Target, a NIPSNAP domain-containing protein from an Acidimicrobiaceae bacterium: MRPSPKFSTQFLVMRSVEGAPLRPVFCRFRVAIGFGAGSSGIRPYLKVGQMKVTHTTTWQVKMGRQGDFISVNLRAAEIHKRLGASEIKLLAALAGAPQTQWTYVMIFPDEAAFASAMVAMDTDAEWLALGAEFAPDPPAEATGSMLARDLLT

Starting minibinder, 70 residues: SEELKRELERALDGAFARNPDLSPEDRARIRAFYRRVVSRGASANSLSALIFIFDQGSADAVLAVVRQHE

The site centred on a helical stretch of the target from E111 to T123, flanked by strand residues L147 and R149 and a loop near L12. Binder helix 3 laid A49, L50 and I53 against that stretch, while binder S43 and S46 hydrogen-bonded to target D122. From binder helix 4, Q68 and H69 hydrogen-bonded to target S116. All structures and outcomes here were computed predictions, and binding was never measured.

The first variant, R18->Y in binder helix 1, was expected to hurt. The arginine had made no lasting contact with the target, and the tyrosine only grazed target F26 and C27 in a shifted pose. These contacts did not explain the setback. The starting design remained the incumbent.

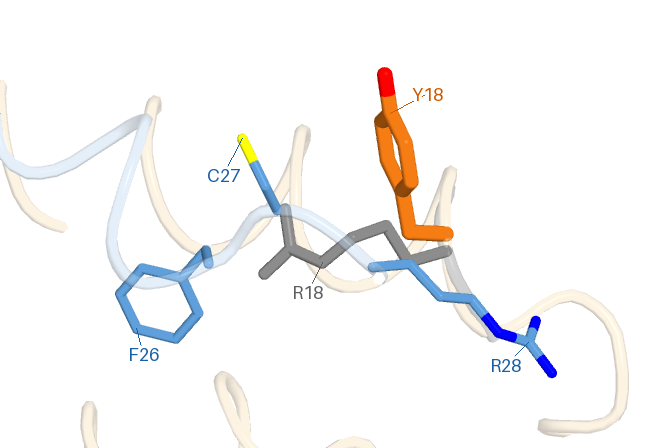
R18->Y near target F26, C27 and R28, with the old binder overlaid on the new pose, the old side chain gray, the new one orange and target residues blue. In every panel, a dashed line is a polar contact in that particular model; a bond that most other predictions lack is treated as absent in the text.

A64->E, in helix 4, was expected to help and became the incumbent. Where alanine had lacked a steady contact, the longer glutamate rested against target A112. The pose moved, and binder V65 gained packing and H69 a further hydrogen bond, both with target S116. The benefit may have come from seating helix 4 more closely along the target helix.

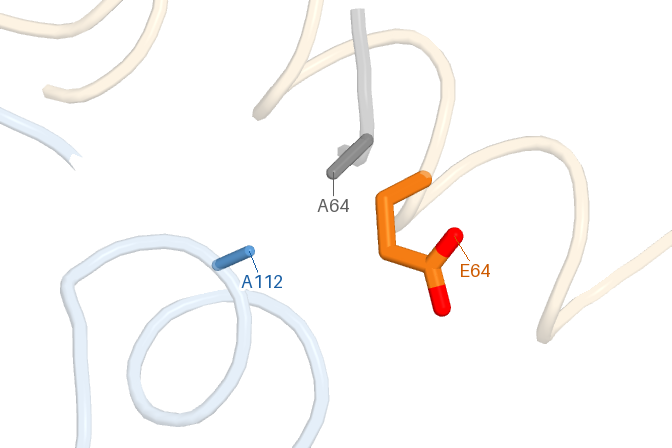
A64->E beside target A112.

The substitution A61->S, a turn earlier in helix 4, was expected to help. Alanine had only brushed target E111 and A112, whereas serine packed against both and hydrogen-bonded to E111. As the binder resettled, its S58 backbone also bonded to E111, although binder R40 lost its packing on target T123 and binder V65 its packing on target S116. A small hydroxyl donor plausibly suited the nearby glutamate. S61 was carried forward with E64.

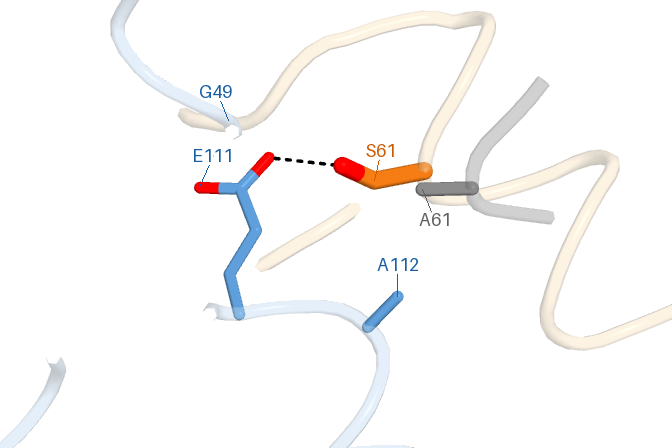
A61->S with target G49, E111 and A112.

Near the end of helix 4, H69->N was expected to hurt. Histidine had hydrogen-bonded to the backbone of target S116 and lain against S116, V119 and A120. The smaller asparagine scarcely reached S116 and V119, so the ring's reach and polar contact were probably missed. New packing between binder N45 and target L12 did not compensate, and H69 stayed.

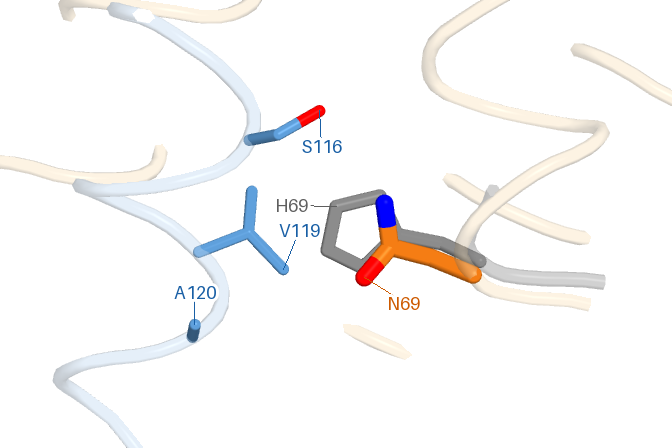
H69->N facing target S116, V119 and A120.

S48->G, in helix 3, was expected to help, and it joined the incumbent. Serine had leaned on target L12, while glycine kept no regular contact. The pose changed, and binder R40 regained its packing against target T123. Glycine usually costs helix stability, but removing the side chain may have let the rest of the binder settle more favorably.

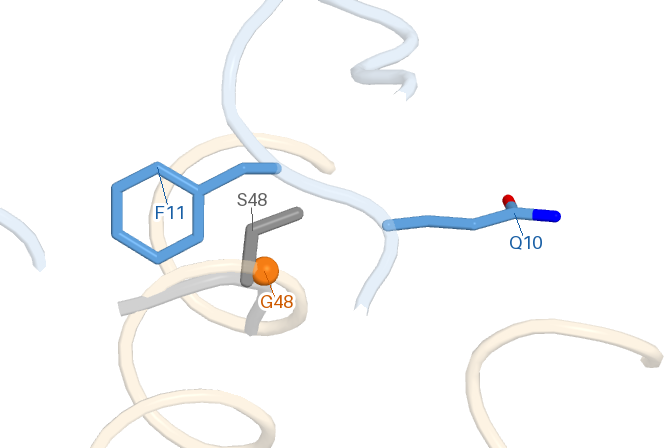
S48->G near target Q10 and F11, with the old binder overlaid on the new pose.

In the loop before helix 3, A42->Y was expected to hurt and was dropped. Both side chains merely skimmed target D122, so the large ring added little of its own. In the altered pose, binder N45 packed on target M118 and binder S61 on target A112, gains that left the poorer outcome unexplained.

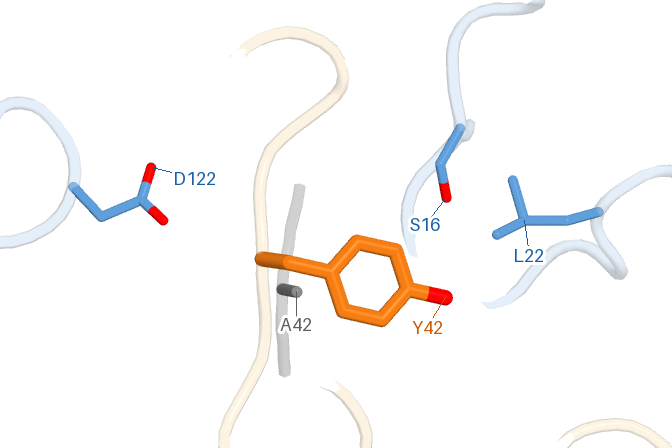
A42->Y with target S16, L22 and D122, the old binder overlaid on the new pose.

N45->S, early in helix 3, was expected to make little difference. Faint contacts with target L12 and M118 gave way to faint ones with F7, S8 and M118. The binder moved, its D55 forming a salt bridge with target R23 and its Q56 meeting target F26, while its S46 lost packing on target V119. These changes may have offset one another, and the incumbent stood.

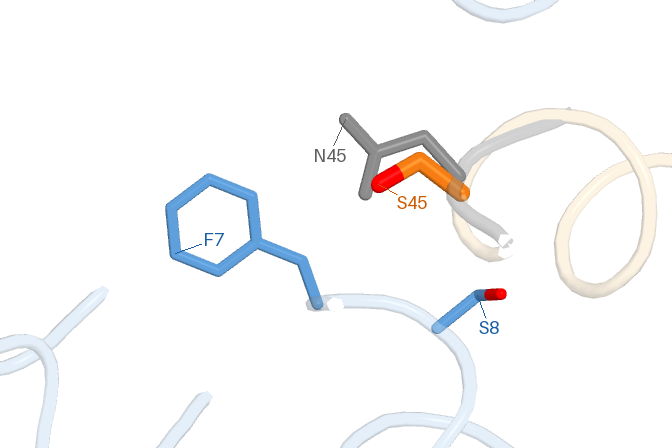
N45->S near target F7 and S8, with the old binder overlaid on the new pose.

G57->P, in the loop between helices 3 and 4, was expected neither to help nor to hurt appreciably. Glycine had lightly touched target E111, and proline had no consistent partner. With the pose shifted, the hydrogen bond from the binder S58 backbone to target E111 was exchanged for one from binder Q56 to target R149, apparently an even trade. G57 was retained.

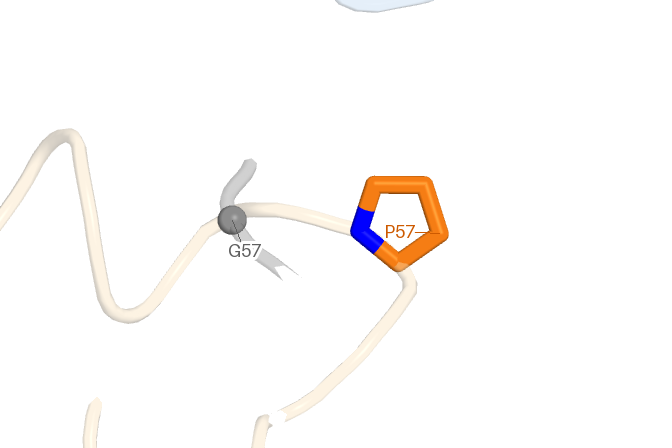
G57->P, with the old binder overlaid on the new pose and no target residue close enough to draw.

At the same position, G57->R was expected to hurt badly. Glycine had sat at the fringe of target E111, but with arginine the binder could not be placed reliably, leaving no contacts to interpret. Since proline had been tolerated, arginine's length or charge seemed a likelier cause than the loss of glycine itself. The variant was discarded.

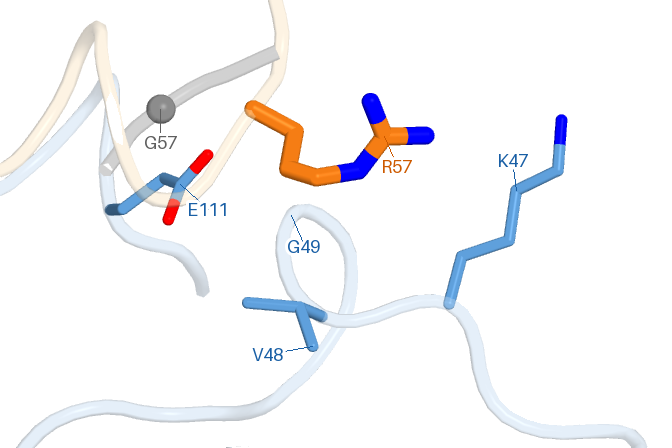
G57->R overlaid on the earlier pose, near target K47, V48, G49 and E111.

S46->M, in helix 3, was expected to hurt severely and was not kept. Serine had packed against target V119 and hydrogen-bonded to target D122, whereas the methionine variant found no dependable pose. Methionine lacks a hydroxyl to donate to the aspartate, and it was probably also too long for this close approach.

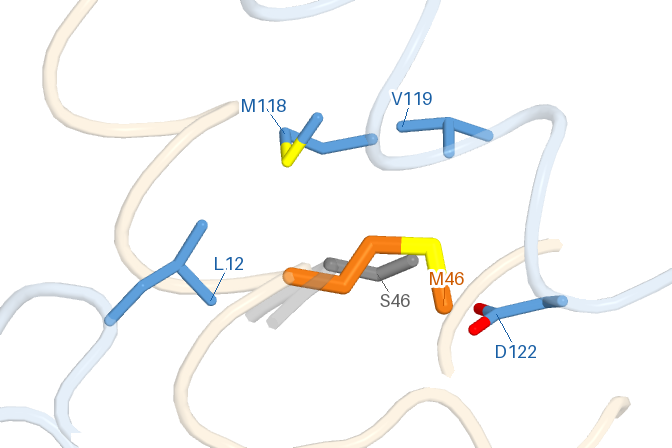
S46->M overlaid on the earlier pose, among target L12, M118, V119 and D122.

In helix 4, V65->L was expected to hurt a great deal. Valine had rested on target A112, and leucine instead met target A115 and S116 as the pose shifted. Both side chains are hydrophobic, so the extra length and different branching may have pushed the helices out of register. V65 stayed.

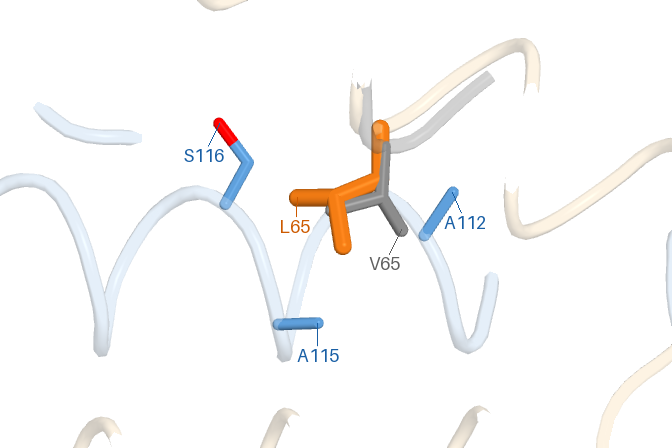
V65->L against target A112, A115 and S116, with the old binder overlaid on the new pose.

The loop substitution S58->Y was expected to hurt markedly. Serine had bonded to target E111 through its backbone. Tyrosine instead packed on target V48, E111 and R149 and hydrogen-bonded to R149. However, the binder moved, losing the packing of its S61 on target E111 and its E64 on target A112. The ring's contacts seemingly came at the expense of helix 4, and the incumbent was unchanged.

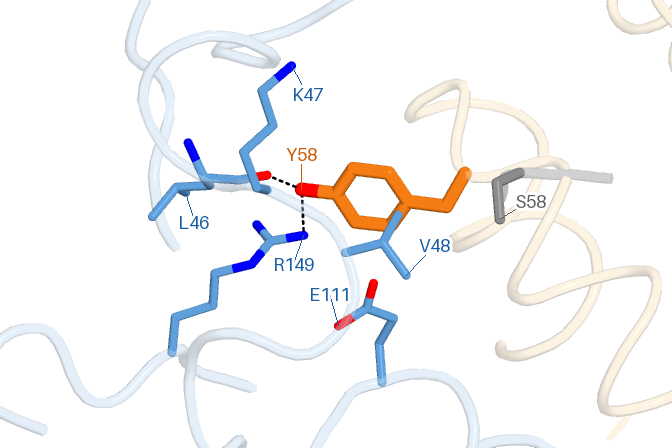
S58->Y with target L46, K47, V48, E111 and R149.

F33->Y, in helix 2, was expected to hurt substantially and was set aside. Phenylalanine had packed on target V119, which tyrosine hardly touched. In the new pose, binder R40 came off target T123, and binder H69 lost both its bond to the target S116 backbone and its packing on A120. Binder S61 did gain contact with target A112. The added hydroxyl was perhaps hard to accommodate in the nonpolar packing around V119.

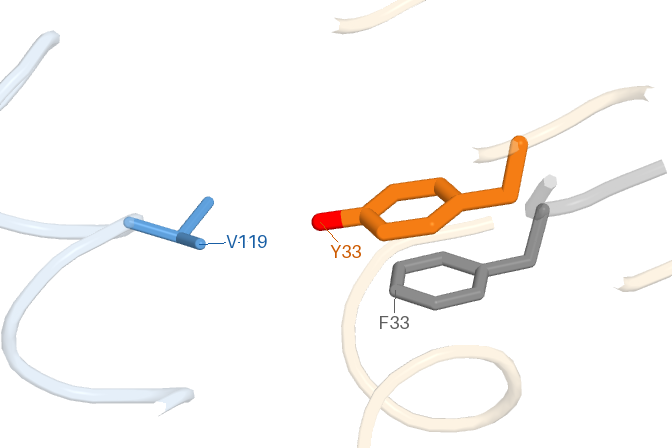
F33->Y beside target V119.

With H69->L, the change in helix 4 was expected to hurt heavily. Leucine still packed on target S116 and V119, but it lost A120 and histidine's hydrogen bonds to S116. The pose shifted, and binder F33, R40 and S58 lost contacts with target V119, T123 and E111 respectively, though binder N45 picked up target F11. Taken with the asparagine result, this suggested that the position needed both ring packing and hydrogen bonding. H69 was kept.

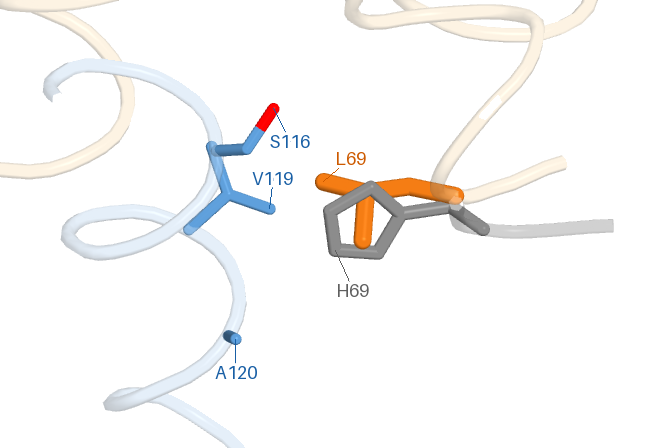
H69->L facing target S116, V119 and A120.

S61->L, also in helix 4, was expected to hurt greatly. Serine's hydrogen bond and packing with target E111 were replaced by leucine packing on target G49 and A112. The binder shifted, and its S58 backbone lost its bond to E111 too. Serine had now outperformed both a small and a large nonpolar residue here, which pointed to its hydroxyl, and it remained.

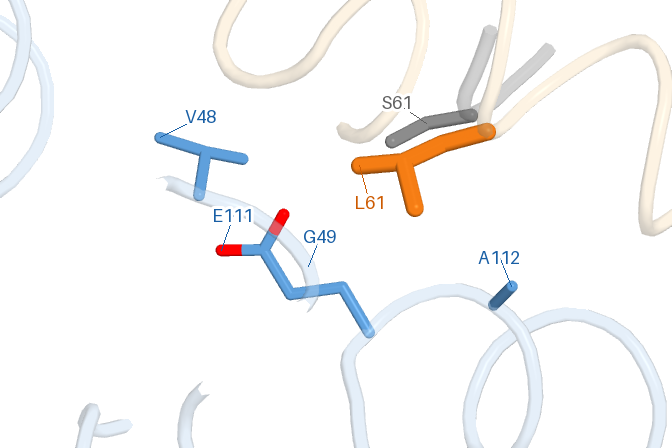
S61->L near target V48, G49, E111 and A112, with the old binder overlaid on the new pose.

At the end of helix 3, Q56->W was expected to hurt sharply and was not adopted. Glutamine had made only glancing contact with target V48, E111 and R149. Tryptophan did the same while also brushing target S39. Its bulk may have displaced the adjoining loop, since the pose changed and the binder S58 backbone let go of target E111.

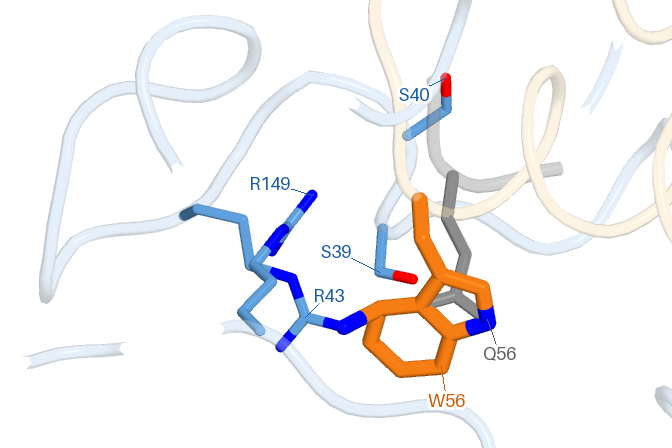
Q56->W near target S39, S40, R43 and R149, with the old binder overlaid on the new pose.

S43->D, in the loop leading into helix 3, was expected to hurt severely. Serine had held target D122 through both backbone and side-chain hydrogen bonds, and with aspartate no trustworthy placement emerged. Swapping a hydroxyl for a negative charge beside another aspartate probably turned attraction into repulsion. S43 was retained.

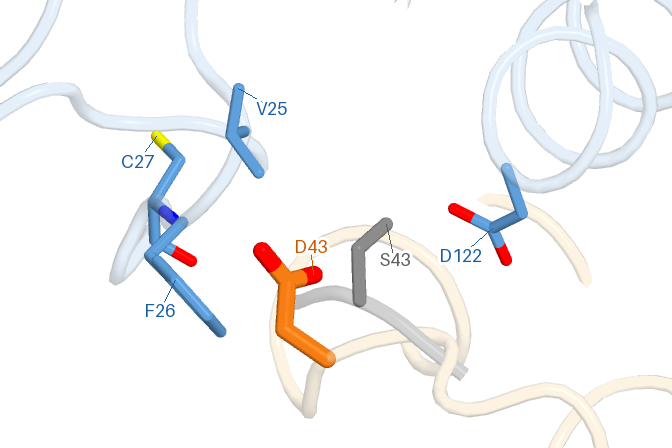
S43->D overlaid on the earlier pose, with target V25, F26, C27 and D122.

The best design overall carried S48->G/A61->S/A64->E. Together these substitutions were expected to help greatly relative to the start, and the interface was predicted with confidence.

Final minibinder: SEELKRELERALDGAFARNPDLSPEDRARIRAFYRRVVSRGASANSLGALIFIFDQGSADSVLEVVRQHE

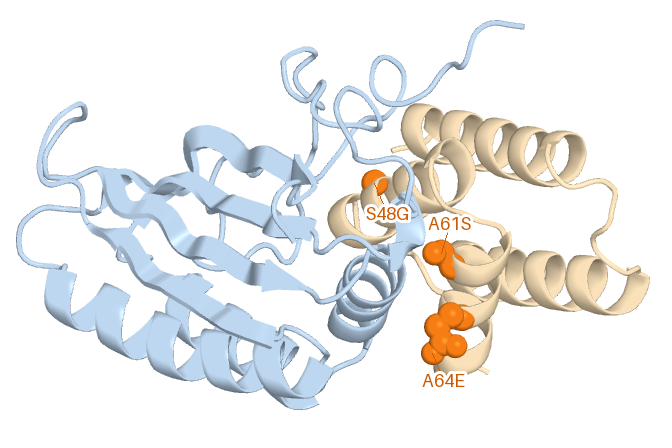
The whole final complex, with the target pale blue, the binder pale orange and side chains that differ from the start as orange spheres.

The predictions favored a binder that covered the nonpolar middle of the target helix and offered small hydrogen-bond donors to the acidic residue at either end. In the middle, binder A49, F52 and I53 covered target F114, A115, M118 and L147 between them, while binder F33 and L50 packed on target V119. At one end, binder serines 43 and 46 bonded to target D122, and binder R40 reached the target V119 backbone and T123. At the other, binder S61 and the S58 backbone bonded to target E111.

Along helix 4, the modelled preference was for glutamate at 64 and a compact valine at 65 against target A112, with Q68 and the polar ring of H69 engaging target S116. Binder position 48 fared better as glycine than as serine. The predictions argued against an acid at binder position 43, larger nonpolar residues at 46, 61 or 65, tyrosine at 33, and asparagine or leucine at 69. They also disfavored large aromatics at binder positions 18, 42, 56 and 58, and arginine at 57. New contacts at the rim appeared to be worth less than preserving the fit along the target helix.